# Substitutions in a minibinder against a type I restriction-modification specificity protein

Target sequence: MKLSNIAKITSGINGRRNPEGSIYYLSARDFISSHEIDTQTAPSLMPSSKMDRHFLEKGDVLVLSKGHHGFTAHTYQGEKQPAVASSIFMVLKNIESTVMPKYLVWFINLSTTQNELIKYGRGSVLPAINKTILGDLTIDVPDLKTQHIIVTLDQLKKQETRIIKQLDQLKTTKLELQLKSKTI

Starting binder sequence: DDEDDEDEEEKVEELEKKVAKEILKLVKKVYKFVKKIFPDDDDGGFFKDLKKMVDELKKAIKKGKGGDEVLRLFRKFMRKFMDRLIDYLQ

Computed backbone of the complex, before any changes:
């Protein structure tokens, strides 16, 4: 199924950051994972009447349209409101009820999907994609139970990896303390 | 000096407690998820095996030692869970 048949693809907006702003202006650095915004993220954009059509809603998906590190996708969970996406993002809105936003993010972030986007991307210095390239992406859409299992497996595997890394760091720290105690 | 070494050990102990809490939290999430997906899968003792592994992991964490043993039990639990879901998807 083509992505353009799954969601409405829009662009983020340009805006000037202002510390007194009441609207969250989300950039790539504000996402600490595929589904999570940094708790330290603060509003930074002044209200404007042209923003009404650009406000993010829970379940919207943001896809980086430019960058040396790929076209990474993120879900907006509604935890920082009101929010708009910066113009570095394309926004997937009105996602079909047969497709979970988190599944769509998982599929877009697959290395095979990213390689396909890079292949058709534009620009030799800074790779970029547009609405047409992103919209022509073919998404495999299994039933919702399968989508839910895949998303859950991915999240649990990532949590397992974090825990193993933490345990390895603790082993390293304990060894360092043991070795240091021998120098006295 | 000695105060710097004591601060470092306190940081390690705090991280160990944090990791142990995260392991238990993840293991409980996995157990609940599997019961939701396979409510009738008790004929082969799968849920009994998982519960036994959770209890073994709780005991190892409560002893406060054997980071290698905690890691081994955690990996064993996650492998049994992952294998079951992969089999389901095939």
């Amino acid at each position: 199924m083509k992505l353009s048949n799954i969601a409405k693809i829009t662009s983020g907006i340009n805006g000037r950051r202002n510390p007194e702003g009441s609207i969250y202006y989300l950039s790539a650095r504000d996402f600490i994972s595929s589904h999570e915004i940094d708790t330290q993220t603060a509003p930074s954009l002044m209200p404007s009447s042209k923003m009404d059509r650009h406000f993010l809603e829970k379940g919207d998906v943001l896809v980086l349209s430019k960058g040396h590190h790929g076209f990474t996708a993120h879900t907006y969970q509604g935890e920082k409101q009101p929010a708009v996406a910066s113009s570095i993002f394309m926004v997937l809105k009105n996602i079909e009820s047969t497709v979970m936003p988190k599944y769509l993010v998982w599929f877009i972030n697959l290395s095979t999907t990213q390689n396909e986007l890079i292949k058709y991307g534009r620009g030799s210095v800074l790779p970029a994609i547009n609405k047409t390239i992103l919209g022509d992406l073919t998404i495999d859409v299994p039933d919702l139970k399968t989508q839910h299992i895949i998303v859950t497996l991915d999240q649990l595997k990532k949590q397992e990896t974090r825990i193993i890394k933490q345990l390895d760091q603790l082993k390293t720290t304990k060894l360092e303390l043991q070795l240091k105690s021998k120098t006295i | 000096d000695d105060e710097d070494d004591e601060d470092e050990e306190e940081k390690v102990e705090e991280l160990e407690k944090k990791v142990a809490k995260e392991i238990l939290k993840l293991v409980k999430k996995v157990y609940k998820f599997v019961k939701k997906i396979f409510p009738d899968d008790d004929d082969g003792g799968f849920f009994k095996d998982l519960k036994k592994m959770v209890d073994e992991l709780k005991k190892a964490i409560k002893k406060g030692k054997g980071g290698d043993e905690v890691l081994r039990l955690f990996r064993k639990f996650m492998r049994k869970f992952m294998d079951r879901l992969i089999d389901y998807l095939q």

The target was a type I restriction modification DNA specificity domain-containing protein from Flavobacteriaceae, possibly a single domain of it. The site was a helical stretch from Lys145 to Lys180, where leucines and isoleucines lay among lysines, glutamines and the acidic Glu160. The 90-residue binder met it with helices 1 and 3. Below, residues numbered 90 or lower are the binder's, and those from 145 upward are the target's.

All structures and effects described here were predicted, and none was measured.

## Step 1. D5G+R79K

Binder Asp5, in helix 1, formed a salt bridge with target Lys180, while Arg79 in helix 3 had no lasting contact. Judged against the starting design, the variant's predicted hold on the target was neither firmer nor looser, and it was not kept. Gly5 lost the bridge, Lys79 stayed unengaged, and binder Leu26 left target Leu156. The bridge near the chain end probably contributed little.

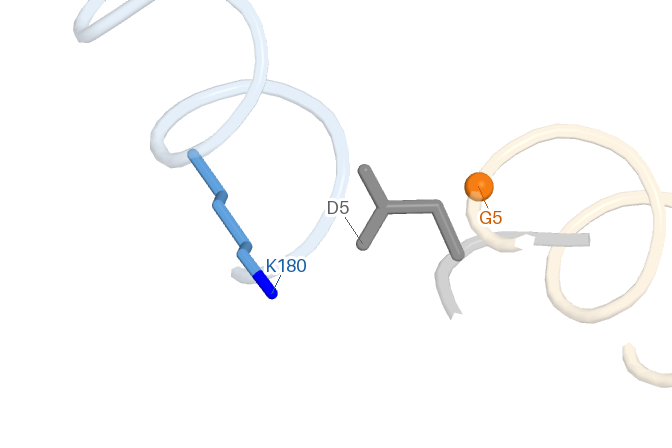
D5G beside target Lys180, with the old side chain in gray, the new one in orange and the target in blue. Only one of the repeated predictions is pictured each time, with dashes for its possible hydrogen bonds; some don't hold up in repeat predictions, and the text doesn't count them.

## Step 2. F74M+M82K

In helix 3, Phe74 rested against target Glu160 and Ile163, and Met82 against Leu153 and Lys157. With both substitutions, engagement was predicted to be preserved, and the starting design stayed. Met74 kept the same partners, whereas Lys82 exchanged its packing for a salt bridge with Glu160; binder Glu16 also lost packing against Lys174. The new charge pair may have offset the lost nonpolar contact.

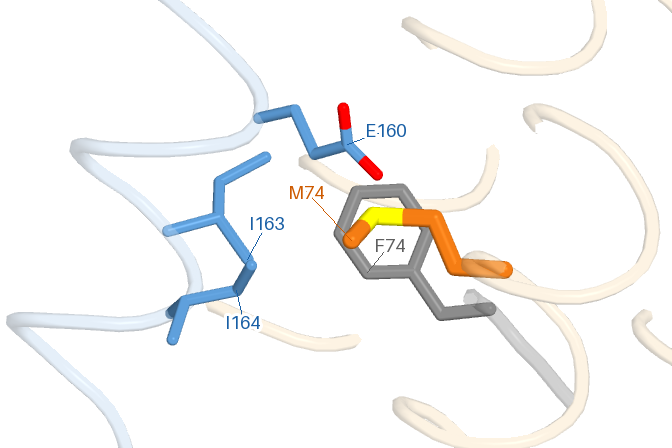
F74M with target Glu160, Ile163 and Ile164.

## Step 3. V19T+M82L

Val19 in helix 1 touched target Gln166 and Leu167, and Met82 touched Leu153 and Lys157. The substitutions were neutral with respect to predicted affinity and were not adopted. Thr19 hydrogen-bonded to Gln166 and still met Leu167, while Leu82 only grazed the methionine's partners. Threonine has nearly the shape of valine, which probably suited this partly polar spot.

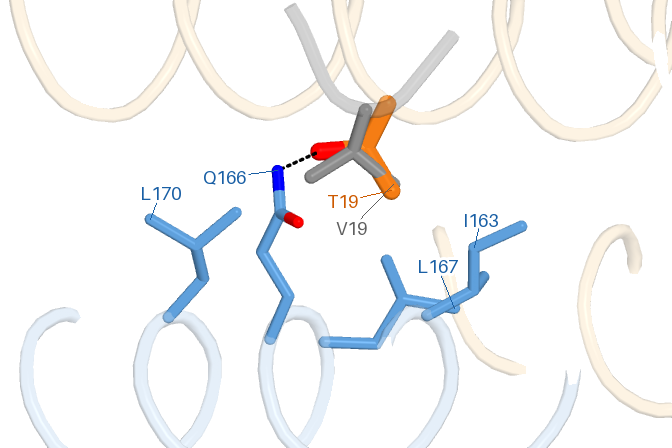
V19T with target Ile163, Gln166, Leu167 and Leu170.

## Step 4. E16R+F33M

In helix 1, Glu16 lay against target Leu170 and Lys174, forming a salt bridge with the latter, and Phe33 covered His148, Ile149 and Thr152. No effect on affinity was predicted, so the starting design remained. Arg16 retained only Leu170 and Met33 only Thr152, while binder Leu26 and Phe81 lost Leu156 and Leu153, respectively. The contacts did not explain why these losses were tolerated.

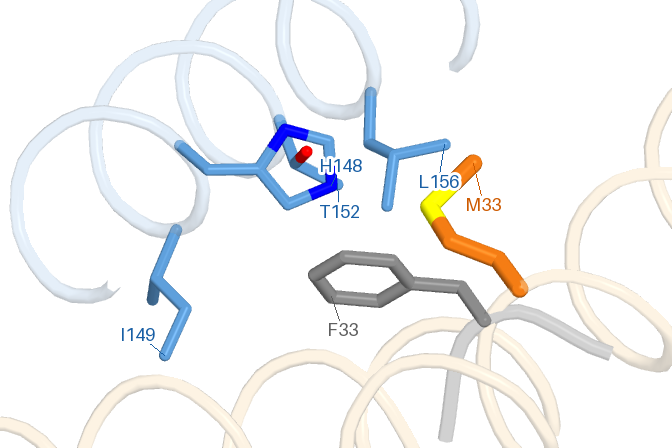
F33M with target His148, Ile149, Thr152 and Leu156.

## Step 5. I23Y+F74L+L89M

Ile23 in helix 1 contacted target Ile163; in helix 3, Phe74 contacted Glu160 and Ile163, and Leu89 contacted Ile149. The resulting design was modelled as a looser binder than the best design so far and was discarded. Tyr23 and Met89 kept their partners, but Leu74 made no stable contact, and Glu16 lost packing against Lys174. Leucine may have lacked the reach of phenylalanine or methionine, although its effect was not isolated.

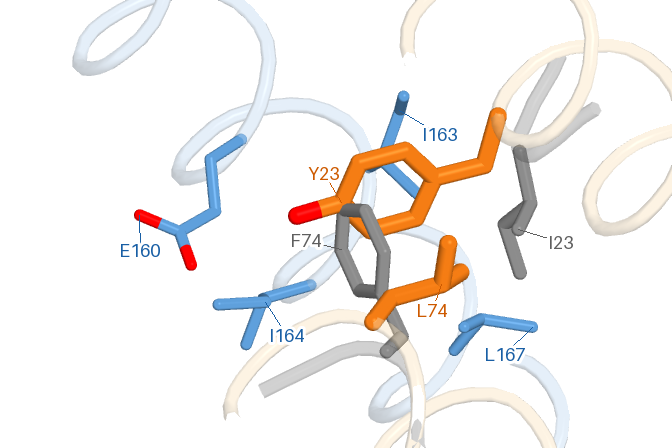
I23Y+F74L with target Glu160, Ile163, Ile164 and Leu167.

## Step 6. L71F+Y88M

In helix 3, Leu71 touched target Leu167, while Tyr88 hydrogen-bonded to Lys145 and lay against it and Ile149. Under these substitutions the computed interface became neither stronger nor weaker, and neither was retained. Phe71 still met Leu167, but Met88 disengaged. Binder Leu26 gained Glu160 and Met82 lost Lys157. The tyrosine's contacts appeared dispensable, at least alongside Phe71.

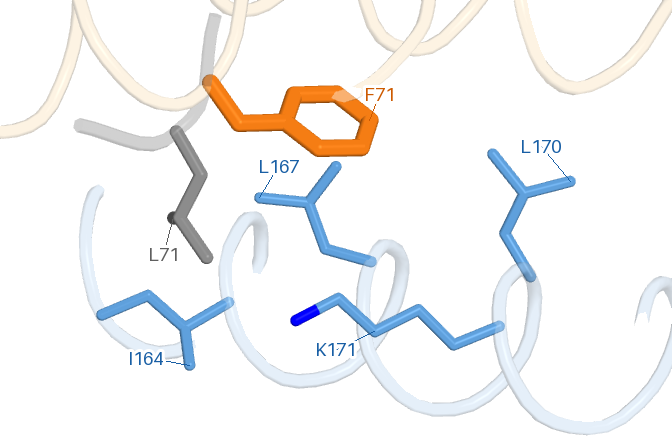
L71F with target Ile164, Leu167, Leu170 and Lys171.

## Step 7. D5G+V19T+I37V

Along helix 1, Asp5 paired with target Lys180, Val19 touched Gln166 and Leu167, and Ile37 touched Ile149. The variant's predicted hold matched that of the starting design, which stayed in place. The salt bridge disappeared, Thr19 met only Leu167, and Val37 still reached Ile149. The conservative changes at 19 and 37 probably preserved enough nonpolar contact.

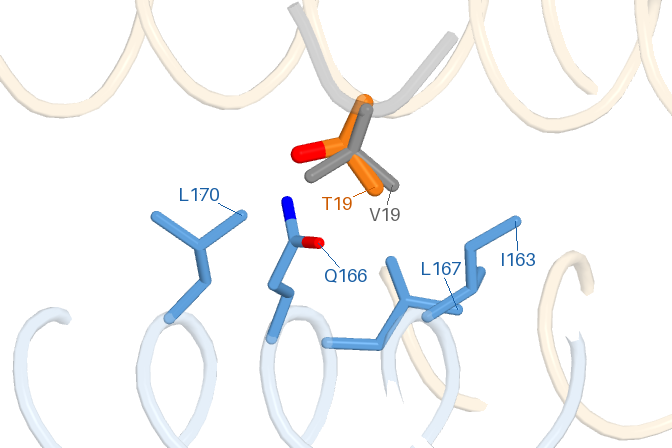
V19T with target Ile163, Gln166, Leu167 and Leu170.

## Step 8. E13D+L15K+K48D

Leu15 in helix 1 rested on target Leu170, whereas neither nearby Glu13 nor Lys48 in helix 2 had a persistent partner. With these substitutions, engagement was predicted to be enhanced, and all three were carried forward.

Asp13 formed a salt bridge with Lys174, which binder Glu16 released, and Lys15 maintained contact with Leu170, presumably through its methylene chain. The new bridge or the binder's more negative net charge may have suited this lysine-rich site, but no single substitution could be credited.

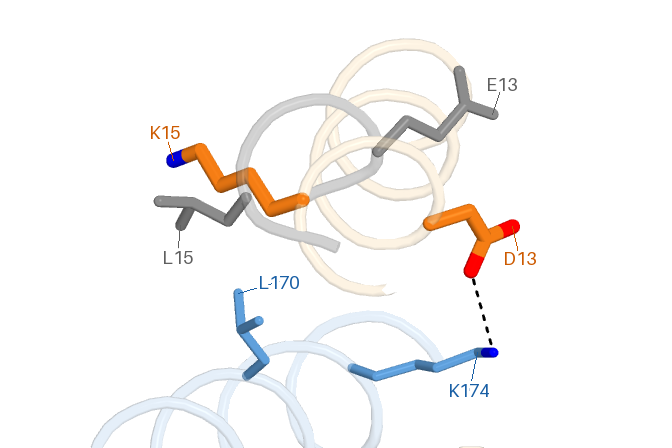
E13D+L15K with target Leu170 and Lys174.

## Step 9. M82F

In the best design so far, Met82 of helix 3 contacted only target Lys157. The substitution enhanced predicted affinity and was kept. Phe82 reached Leu153 and Leu156 as well as Lys157; elsewhere, Glu16 regained its bridge to Lys174 and Phe33 lost His148. The broad ring probably covered this nonpolar patch more fully than methionine, leucine or lysine had.

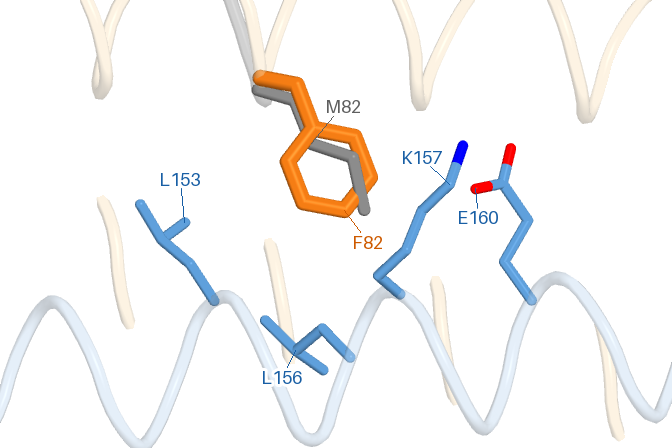
M82F with target Leu153, Leu156, Lys157 and Glu160.

## Step 10. E16I

Binder Glu16 touched target Leu170 and paired with Lys174. No effect on affinity was predicted, and the substitution was set aside. Ile16 lay against Leu167 and Leu170. Binder Glu9 moved from Leu177 to Lys174 and hydrogen-bonded to Gln178, Phe74 gained Ile164, and Val12 lost Thr173. The added contacts seemed to balance the lost ones, including the salt bridge.

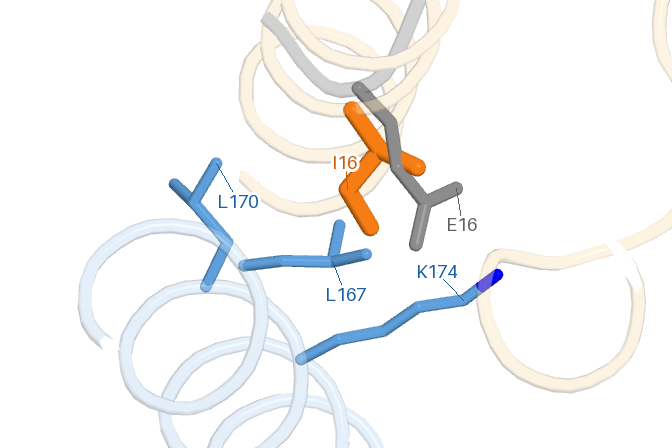
E16I with target Leu167, Leu170 and Lys174.

## Step 11. L26R+Y88I

Leu26 in helix 1 contacted target Gln159, while Tyr88 hydrogen-bonded to Lys145 and touched Ile149. The result was modelled as a far looser binder than the best design so far and was rejected.

Arg26 still met Gln159, but Ile88 only brushed the tyrosine's partners. Binder Phe33 and Ile37 both left Ile149 and Glu16 lost its bridge, although Met78 gained Leu156. A charge in the middle of the interface, the uncovering of Ile149, or both could have been responsible.

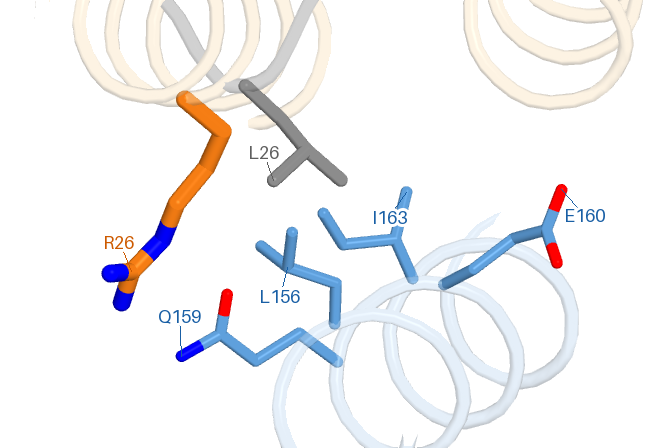
L26R with target Leu156, Gln159, Glu160 and Ile163.

## Step 12. L26K

Binder Leu26, the neighbor of target Gln159, was here replaced alone. Under L26K the predicted interface became weaker, so leucine stayed. Lys26 touched Leu156, Gln159 and Ile163 and hydrogen-bonded to Gln159. Contacts were gained at target Lys145, His148 and Ile149, while Val12 and Glu16 lost Lys174. The cost of partly burying a charge beside Leu156 and Ile163 probably outweighed the new interactions.

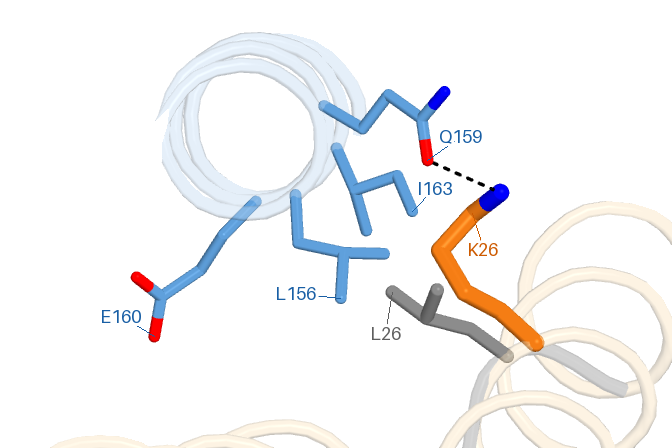
L26K with target Leu156, Gln159, Glu160 and Ile163.

## Step 13. E16I+V19T+V27S

In helix 1, Glu16 engaged target Leu170 and Lys174, Val19 touched Gln166 and Leu167, and Val27 had no regular partner. Compared with the best design so far, the predicted hold was neither firmer nor looser, and nothing was carried forward. Ile16 met Leu167 and Leu170, Thr19 added a hydrogen bond to Gln166, and Ser27 stayed off the target. Surrounding shifts resembled those of step 10, again suggesting that positions 16 and 19 were permissive.

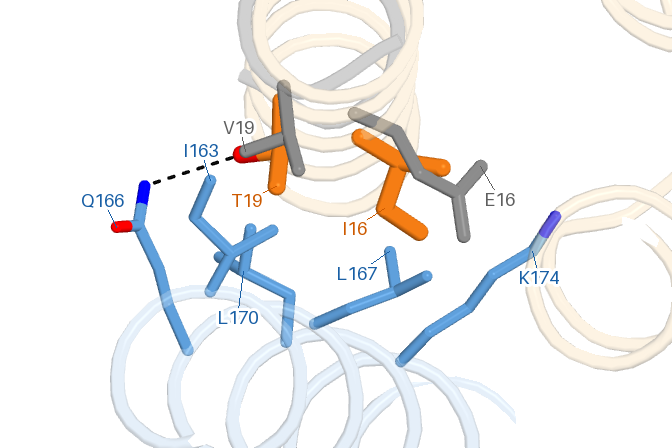
E16I+V19T with target Ile163, Gln166, Leu167, Leu170 and Lys174.

## Step 14. V19L+L26K+R75M

Val19 lay against target Gln166 and Leu167, Leu26 against Gln159, and Arg75 of helix 3 against Ile164. With these substitutions, engagement was predicted to be severely impaired, and the variant was dropped.

Leu19 and Met75 kept their partners, and Lys26 hydrogen-bonded to Gln159 and reached Ile163. Phe33 and Asp68 gained packing against His148 and Lys171, respectively. Given step 12, Lys26 probably contributed, but the contacts did not account for the larger loss.

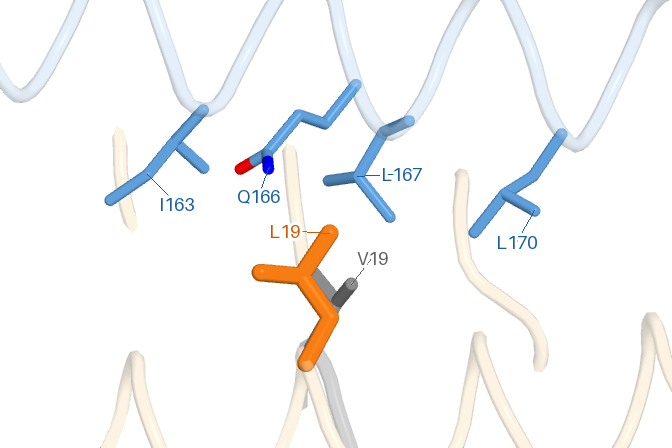
V19L with target Ile163, Gln166, Leu167 and Leu170.

## Step 15. K29E+F33M+F74D

Lys29 in helix 1 skimmed target Gln159, Phe33 covered Ile149 and Thr152, and Phe74 covered Glu160 and Ile163. The substitutions greatly reduced predicted affinity and were not kept.

Asp74 lost the ring's packing and placed a negative charge near Glu160. Glu29 made only marginal contacts, and Met33 retained just Thr152. Val12 lost Lys174 and Glu16 disengaged, although Leu26 gained Leu156 and Glu160. Repulsion at position 74 was a plausible cause, particularly as F33M had been tolerated in step 4, but it was not tested alone.

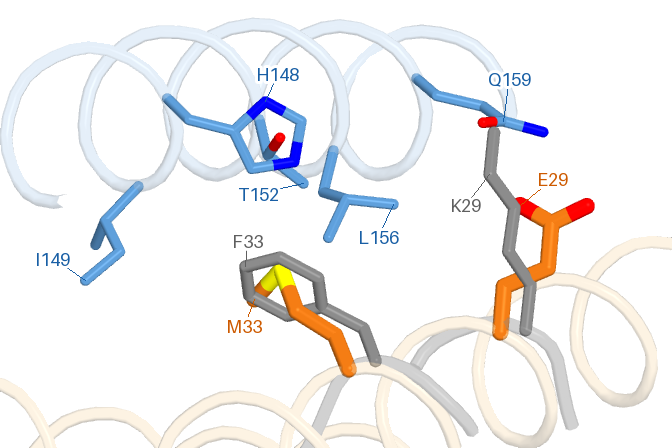
K29E+F33M with target His148, Ile149, Thr152, Leu156 and Gln159.

## Step 16. E22K+F74M+M78H

Glu22 in helix 1 lightly touched target Ile163 and Gln166. In helix 3, Phe74 met Glu160 and Ile163, and Met78 met Glu160. The predicted effect on affinity was strongly detrimental, and the best design so far stood.

Lys22 hydrogen-bonded to Gln166, Met74 kept its partners, and His78 touched Leu156 and hydrogen-bonded to Glu160. Glu16 and Arg75 lost their target contacts, while Leu26, Phe33 and Ile37 gained some. Since F74M had been tolerated in step 2, burial of the polar histidine or the charge reversal at 22 seemed the likelier explanation.

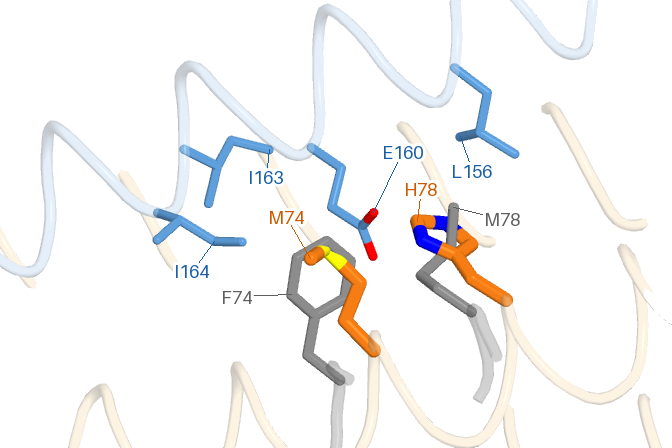
F74M+M78H with target Leu156, Glu160, Ile163 and Ile164.

## Step 17. V30A+L85M

Val30 in helix 1 rested on target Leu156, and Leu85 in helix 3 on Leu153. The resulting design was modelled as a tighter binder than the best design so far, and both substitutions were adopted.

Ala30 scarcely reached Leu156 and Met85 stayed on Leu153, but binder Leu26 gained Leu156, Glu160 and Ile163. The smaller alanine may have let helix 1 settle closer to the target, though its contribution could not be separated from that of Met85.

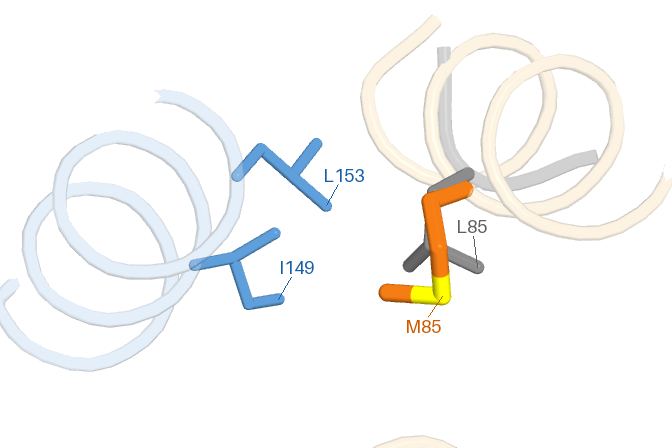
L85M with target Ile149 and Leu153.

## Step 18. F82D

Binder Phe82 covered target Leu153, Leu156 and Lys157. Under F82D the computed interface became weaker, and phenylalanine was retained. Asp82 formed a salt bridge with Lys157 but left both leucines and sat near the like-charged Glu160. Leu26 also lost Glu160 and Ile163, and Lys29 lost Leu156. The bridge apparently could not repay the lost packing and added repulsion.

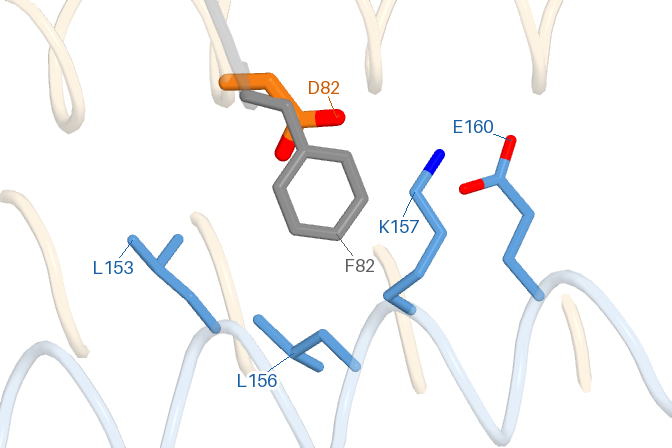
F82D with target Leu153, Leu156, Lys157 and Glu160.

## The final design and the target's preferences

The best design overall came from step 17 and carried E13D+L15K+V30A+K48D+M82F+L85M. Its predicted binding was far better than that of the starting design, and its interface was modelled with confidence.

Final binder sequence: DDEDDEDEEEKVDEKEKKVAKEILKLVKKAYKFVKKIFPDDDDGGFFDDLKKMVDELKKAIKKGKGGDEVLRLFRKFMRKFFDRMIDYLQ

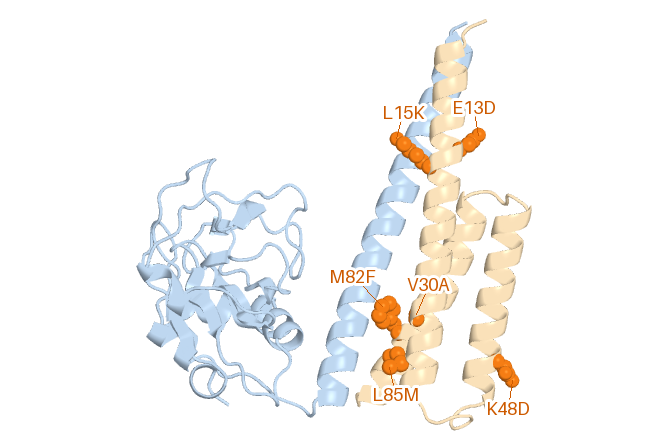
The final complex, with the target in pale blue, the binder in pale orange and side chains that differ from the start as orange spheres.

The predictions favored a nonpolar binder surface over target Leu153, Leu156 and Ile163, supplied by Ile23, Leu26, Phe74, Phe81, Phe82 and Met85, with Met78 alongside at Glu160. The clearest evidence supported an aromatic ring at 82 and leucine over lysine at 26. Combined substitutions suggested a large nonpolar residue at 74, a small residue at 30 together with methionine at 85, and Asp13, Lys15 and Asp48 as a set.

Toward the ends of the site, Phe33, Ile37, Tyr88 and Leu89 enclosed target Ile149, while Asp5, Glu16 and Asp68 paired with target lysines. The bridges from positions 5 and 16 could be lost without predicted cost.

The predictions disfavored positive charge at 26 and aspartate at 82 and, less certainly, aspartate or leucine at 74 and histidine at 78. In the center of this site, they favored keeping nonpolar coverage over trading it for a hydrogen bond or salt bridge, an exchange that was at best neutral.